# Reading a minibinder's interface with translation initiation factor IF-3

The starting design is an 84-residue minibinder whose three helices lie against translation initiation factor IF-3 from the Parcubacteria group.

Target sequence: MHKRYRINEYIRITPIRVVDENGENLGVIETAEALKTARERGLDLIEISPTANPPVCKIMDFGKFKYEREKGDRERGRGKKKEPELKELRIGFTTGKGDLARTAEKAKEFLERGDKVRISMRLRGREKAHGSLAMEKFKEFLEYIPIVHRLESPPKRFPQGISTVIVKE

Starting binder sequence: GGGELDDDDRELERQMKESDEAEARELRARLAAGADNIKSVTLEQFEELRAAAKKFIGNAKNKDAAAEVRDVLELYEMKFKHAQ

In silico complex, binder last:
Amino acid sequence: MHKRYRINEYIRITPIRVVDENGENLGVIETAEALKTARERGLDLIEISPTANPPVCKIMDFGKFKYEREKGDRERGRGKKKEPELKELRIGFTTGKGDLARTAEKAKEFLERGDKVRISMRLRGREKAHGSLAMEKFKEFLEYIPIVHRLESPPKRFPQGISTVIVKE
Amino acid sequence: GGGELDDDDRELERQMKESDEAEARELRARLAAGADNIKSVTLEQFEELRAAAKKFIGNAKNKDAAAEVRDVLELYEMKFKHAQ
Repeated sequence: MHKRYRINEYIRITPIRVVDENGENLGVIETAEALKTARERGLDLIEISPTANPPVCKIMDFGKFKYEREKGDRERGRGKKKEPELKELRIGFTTGKGDLARTAEKAKEFLERGDKVRISMRLRGREKAHGSLAMEKFKEFLEYIPIVHRLESPPKRFPQGISTVIVKE
Repeated sequence: GGGELDDDDRELERQMKESDEAEARELRARLAAGADNIKSVTLEQFEELRAAAKKFIGNAKNKDAAAEVRDVLELYEMKFKHAQ
């Protein structure tokens, strides 16, 4: 479900928040008014955030808009070291000591390479009723990982499990 | 096979994606509110919200939600630079 940009008359929602080609905020205005402005300037009205409230639109040449997005992606990939990858590792509420040790070693290896690691604990059946114990076991596992690391976000609790992202300190 | 997710794994993943969508909605609202009052946004507030948005984008399980936050963040960044 990739984002497709609606442009011009395909923008059905009104009113909309509009930013012009120079970055000036035209405010929240009727879509018809924004279309008129875009046409007067020889530009397009592009819906860039349809789920915002109100939706956010930009006045700009659509070809230039696409080019600048593609250019940004290429420069990010060429002018810098690769972005850290996000690796995912899973543990269970009753995961045995040997499996925890192997998972902790994998986490260390990923962190040493500069990757981020998402650690998730899946809860099954009656385990879901033991959220406090599950969180304790989850935090104990994080401390067991044999490399200094930090949480990029606090652990999140879900009905079906616990998840966090860690990075090398 | 050994690499496939079972129903409990899929449910956790669905819950994570739902949480991502809720967080994305909050971040988009904060970015939009900042853009509406850009003159009142300090550099510290700008950098803090930008950092939070970038962290979400990098960590989200829901990639469509991440893409929407990224689009609004770019507008917020552009508007702040214009106000400098």

The binder's acidic N-terminal stretch faces target Arg122 and Arg124, and helix 1 continues across target Phe158 and Gln160 toward Thr51 and Arg17. Helix 2 and the loop after it meet target Glu152, Lys116 and Arg118. Helix 3 runs past target Lys3, Arg69 and Ile48 to the loop around Gly23.

All the structures here are predicted, and every change in binding is a model's assessment of them, not a measurement. Each mutant is made from the template, meaning the best design so far, and compared with it.

## Polar contacts on helices 3 and 2

Binder Asp71, in helix 3, forms salt bridges with target Lys3 and Arg69. What does D71R do?

The mutant scores far below the template, and the model cannot place it on the target with confidence. The likely cause is charge reversal, which sets a long, positive side chain against the basic groups that pair with the aspartate.

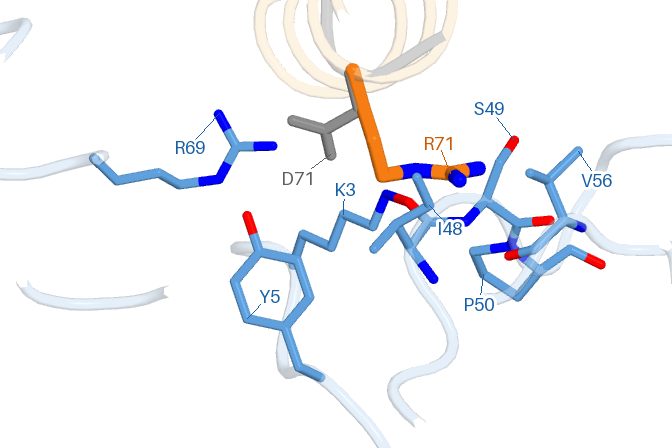
D71R laid onto the template's pose, with the old side chain gray, the new one orange, and target residues including Lys3, Tyr5 and Arg69 blue. Only one of the repeated predictions is pictured each time, with dashes for its possible hydrogen bonds; a bond that most other predictions lack is treated as absent in the text.

In helix 2, binder Lys55 rests against target Glu152 and hydrogen-bonds to its backbone. How does K55H fare?

It scores about level with the template, which stays as it is. Histidine keeps the backbone hydrogen bond but loses the packing. Some distant contacts also lapse, including the salt bridge from binder Asp36 to target Arg17, at no evident cost.

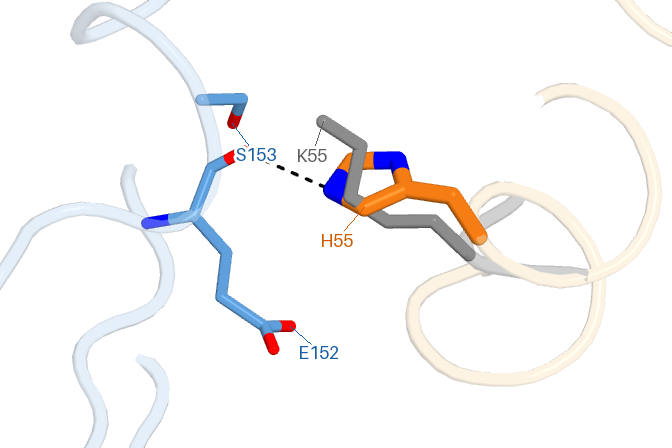
K55H beside target Glu152 and Ser153.

## The start of helix 1

Binder Glu11 leans on target Gln160. What follows when E11I makes this side chain nonpolar?

Predicted binding is essentially unchanged, and the mutation is not kept. Isoleucine lies against the same glutamine, which suggests that this contact does not depend on charge.

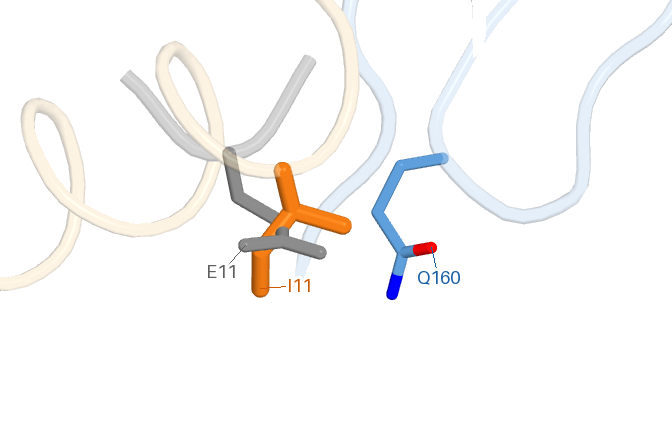
E11I next to target Gln160.

Binder Leu12 sits among target Arg122, Phe158, Gln160 and Gly161. What is the effect of the aromatic ring in L12F?

The mutant scores about the same as the template, so leucine stays. Phenylalanine keeps those neighbors and reaches target Ser120 and Ile162, but contacts elsewhere disappear, including binder Asp8's hydrogen bond to target Gln160. The gains and losses may cancel.

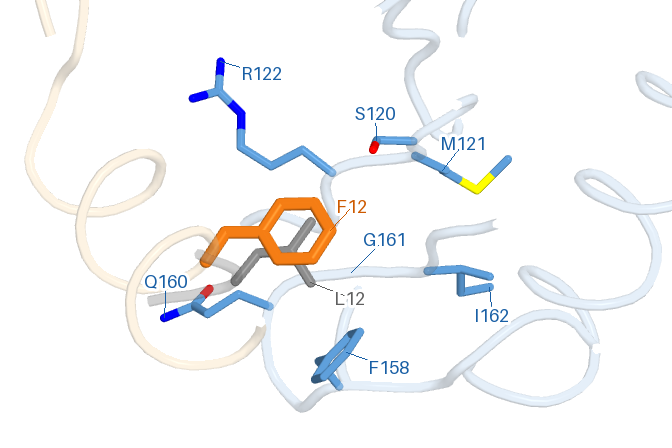
L12F among target Ser120, Arg122, Phe158, Gln160, Gly161 and Ile162.

Binder Asp8 lies against target Arg122 and Arg124 and hydrogen-bonds to Gln160. How does D8K compare?

This mutation is computed to be strongly unfavorable, and no reliable pose emerges. Lysine brings a positive charge up to the target's arginines, probably turning attraction into repulsion.

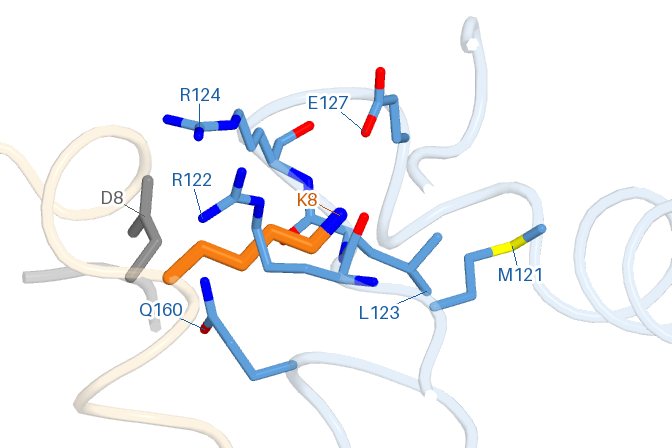
D8K laid onto the template's pose, near target Arg122, Arg124 and Gln160.

## The tip of helix 3 and the flank of helix 1

Near the end of helix 3, binder His82 only grazes target Asn22 and Glu24. What happens when H82A removes its ring?

The computed result hardly moves, and histidine is retained. Alanine has no lasting contact with the target, while binder Leu75 and Met78 lose touch with target Ile48 and Gly23, respectively. The ring seems to contribute little in this template.

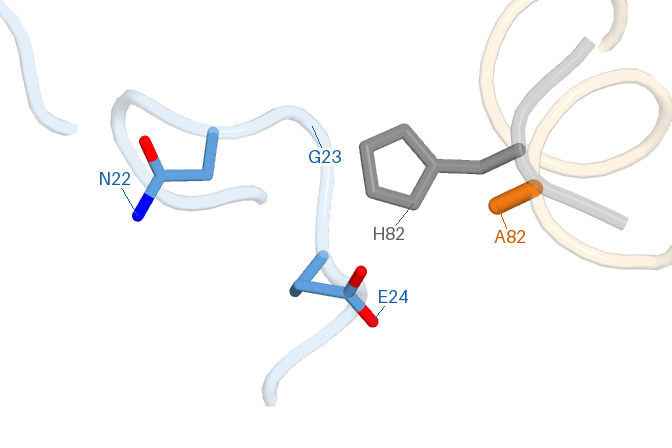
H82A by target Asn22, Gly23 and Glu24.

Binder Glu13, in helix 1, has no consistent partner on the target. Where does E13N rank?

It scores above the template and takes its place. Asn13 hydrogen-bonds to target Arg90, although binder Lys61 also comes close to that like-charged arginine. The new bond may help, but the contacts do not explain why a neutral amide does better than an acid beside arginine.

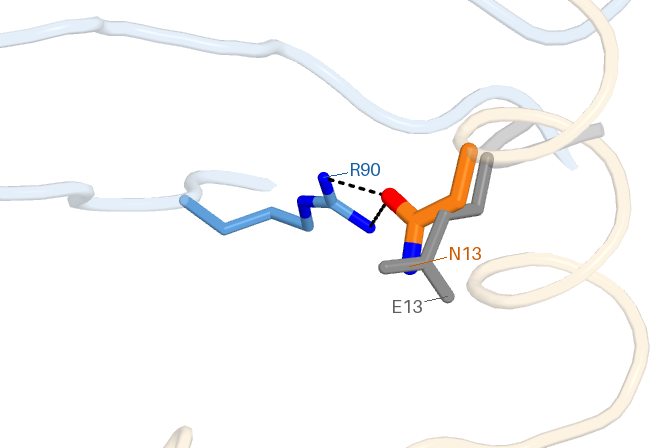
E13N with target Arg90.

In the template now carrying E13N, binder Lys79 of helix 3 brushes target Gly23 and Asn25. What comes of K79V?

The mutation is computed to be favorable and is carried forward. Val79 settles against Val19 on a target strand. Elsewhere, the backbone of binder Ala35 gains a hydrogen bond to target Asn25, and binder Glu68 gains one to target Ser49. A compact hydrophobic group plausibly suits this spot better than a flexible, charged one, and may help neighboring residues seat themselves.

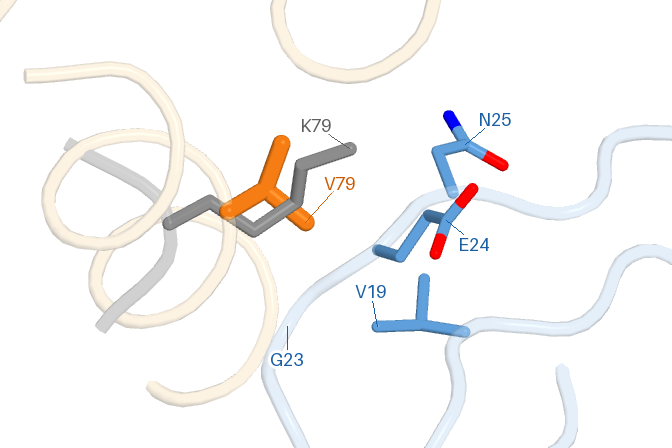
K79V near target Val19, Gly23, Glu24 and Asn25.

## Along helices 1 and 3

Binder Met16, in helix 1, lies on the ring of target Phe158. How does the model respond to M16R?

The mutant falls far below the template and has no dependable placement. Target Arg90 and Arg118 are nearby, so arginine probably introduces repulsion while also spoiling a nonpolar contact.

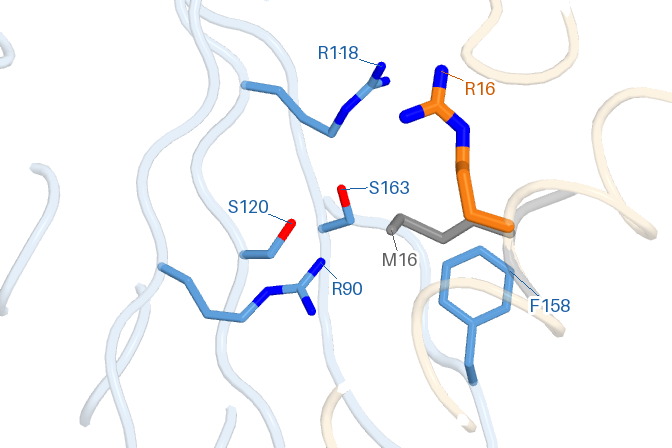
M16R laid onto the template's pose, among target Arg90, Arg118 and Phe158.

Farther along helix 1, binder Ala32 touches target Arg17. What does A32G change?

It is computed to be unfavorable. Glycine scarcely reaches the arginine, and binder Asp8 and Asp9 lose their packing against target Arg122. Removing the methyl group takes away contact surface and may also loosen the helix, since glycine makes a backbone more flexible.

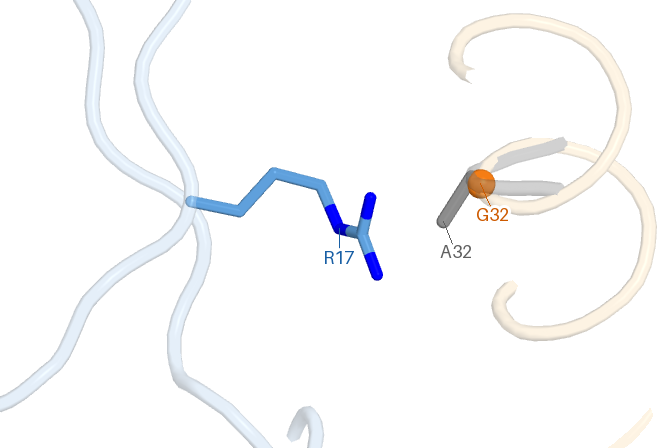
A32G opposite target Arg17.

Binder Glu68, in helix 3, nestles against target Ser49 and Thr51, hydrogen-bonding to their side chains and to the threonine's backbone. How does E68H score?

It scores below the template. Histidine makes only glancing contact with target Lys3 and Thr51, and the hydrogen bonds are gone. New packing elsewhere, such as binder Leu75 on target Val56, does not compensate. A rigid ring apparently cannot replace a carboxylate that accepts bonds from several directions.

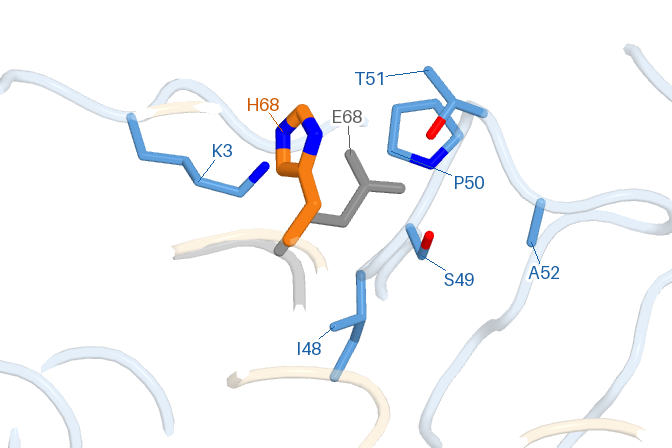
E68H with target Lys3, Ser49, Pro50 and Thr51.

## Around target Arg122 and Arg124

In the current template, binder Leu12 contacts target Arg90 as well as Arg122, Phe158, Gln160 and Gly161. What is the result of L12Y?

The mutation is computed to be unfavorable. Tyrosine loses the contacts with target Arg90 and Phe158. Binder Asp8 also gives up its arginine packing and its hydrogen bond to target Gln160, though it gains a salt bridge to target Lys128. Since phenylalanine is tolerated, albeit in an earlier template, the added hydroxyl is a likelier problem than the ring.

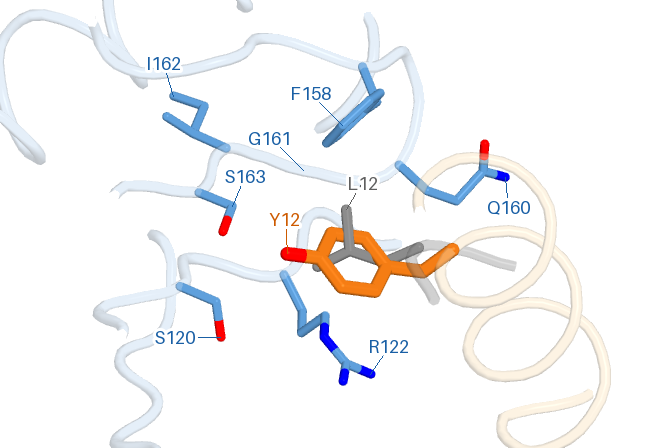
L12Y amid target Arg122, Phe158, Gln160 and Gly161.

Binder Asp8 now has a salt bridge to target Arg124, besides packing against Arg122 and Arg124 and hydrogen-bonding to Gln160. Where does D8Y land?

This mutant scores below the template. Tyrosine retains only the packing against target Arg124, and binder Asp6 loses its own salt bridge to that residue. The penalty is milder than for D8K, consistent with losing a negative charge costing less than reversing it.

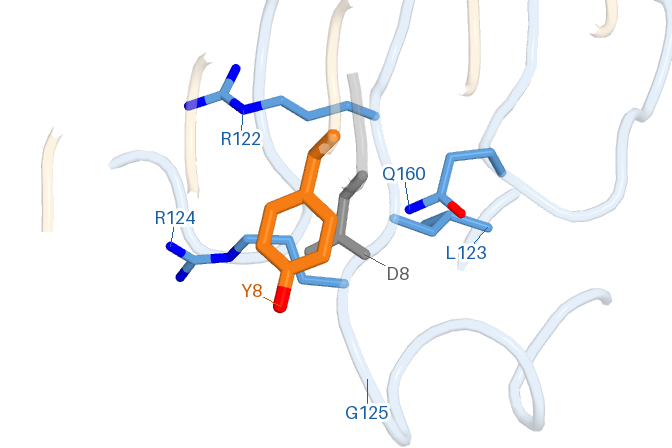
D8Y alongside target Arg122, Arg124 and Gln160.

Starting from the same binder Asp8 and the same contacts, what does the longer side chain of D8E do?

The mutant is roughly tied with the template, which keeps aspartate. Glutamate preserves the salt bridge to target Arg124 and touches Gln160 without the hydrogen bond. Together, the mutants at this position suggest that negative charge matters more than exact length.

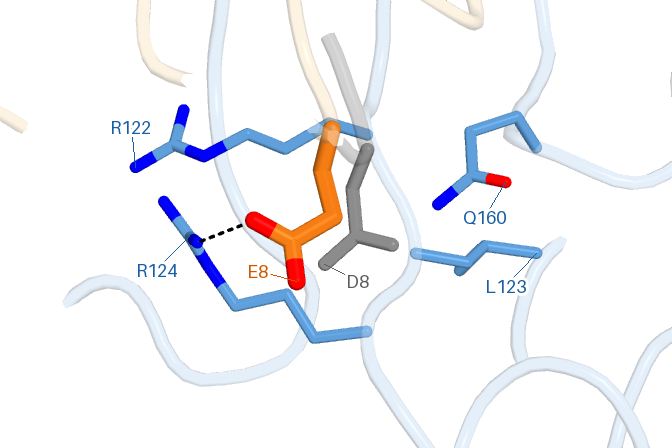
D8E facing target Arg122, Arg124 and Gln160.

## Late helix 1, helix 2 and the adjoining loop

Binder Arg28, in helix 1, donates a hydrogen bond to target Thr51. How does R28I turn out?

It is computed to be favorable and joins E13N and K79V in the template. Isoleucine gives up the hydrogen bond and rests against target Ala52. An exposed hydrogen bond competes with water, so covering a small nonpolar patch may be worth more. Shedding a positive charge near a largely basic target could also help.

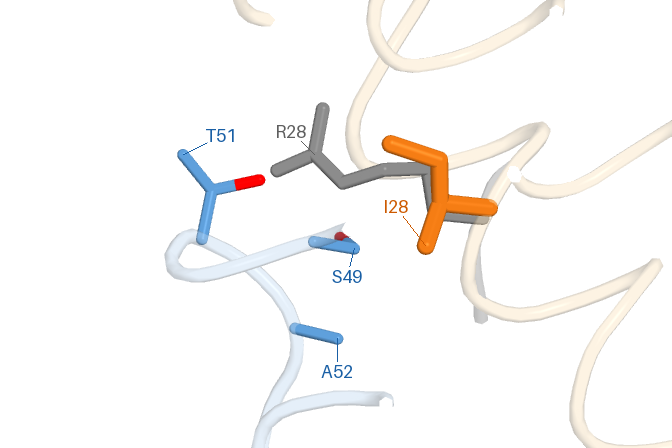
R28I beside target Ser49, Thr51 and Ala52.

Binder Lys55 still lies against target Glu152 and bonds to its backbone. What happens with the shorter amide of K55N?

The model finds no real difference, and lysine remains. Asparagine only skims target Lys116 and Glu152, with no hydrogen bond. Taken with K55H, this implies that the contacts at position 55 add little to predicted binding.

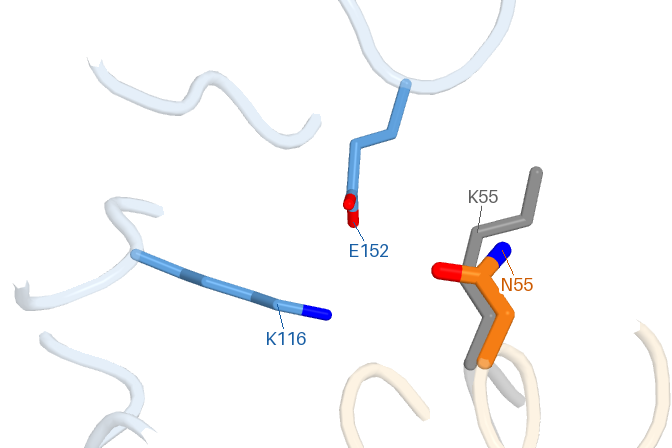
K55N near target Lys116 and Glu152.

In the loop after helix 2, binder Ala60 is just within reach of target Arg118. What does the added bulk of A60L bring?

The mutant scores on a par with the template and is not adopted. Leucine makes only marginal contact with target Leu86. Binder Leu12 and Met16 gain some packing, while binder Lys61 loses its packing against target Arg118. The larger side chain probably stays too exposed to matter.

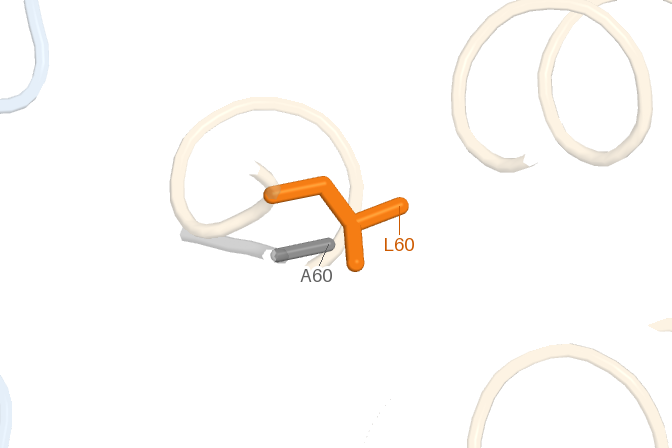
A60L, with no target residue close enough to be drawn.

Binder Ala32 still sets its methyl group against target Arg17. How does A32W compare with the template?

It scores below the template. Tryptophan spreads over target Arg17, Val19 and Val56, but binder Asp36 no longer packs against Arg17. The large ring may disturb that neighboring charged pair. With glycine also unfavorable, the position appears to suit a small side chain that supports the helix.

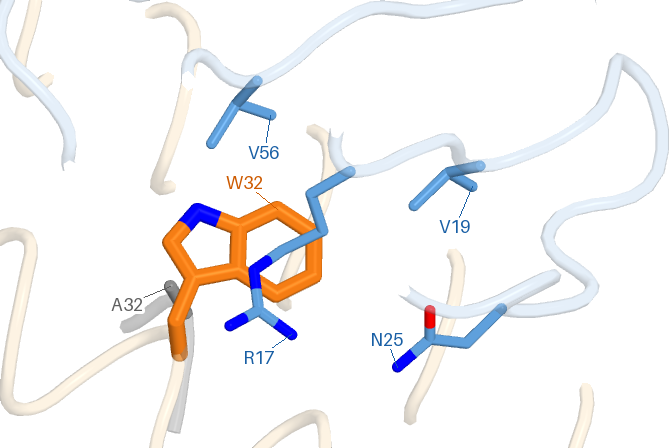
A32W among target Arg17, Val19, Asn25 and Val56.

## The whole interface

The best design carries E13N, R28I and K79V. It scores far above the starting design, and its interface is predicted with confidence.

Final binder sequence: GGGELDDDDRELNRQMKESDEAEARELIARLAAGADNIKSVTLEQFEELRAAAKKFIGNAKNKDAAAEVRDVLELYEMVFKHAQ

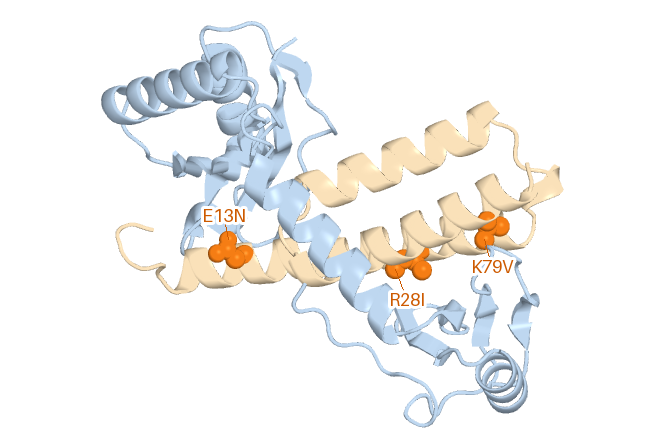
The final complex, with the target pale blue, the binder pale orange, and the side chains from E13N, R28I and K79V as orange spheres.

The predictions favor a binder that meets this target's basic patches with acids: aspartate or glutamate at position 8 for target Arg124, and Asp71 for target Lys3 and Arg69. They also favor binder Glu68, whose carboxylate hydrogen-bonds to target Ser49 and Thr51. Asparagine is preferred to glutamate at binder position 13, though the reason is uncertain, since its bond to target Arg90 is not among the final design's contacts.

Between the charged patches, the model prefers nonpolar side chains of modest size. Binder Leu12 and Met16 cover target Phe158, with phenylalanine an acceptable substitute at 12. Binder Ile28 meets target Ala52, binder Val79 meets target Val19, and binder Ala32 fits beside target Arg17. Binder positions 11, 55, 60 and 82 tolerate the replacements tried.

Above all, the predictions argue against positive charge at binder positions 8, 16 and 71. They also disfavor tyrosine at 8 or 12, histidine at 68, and either glycine or tryptophan at 32.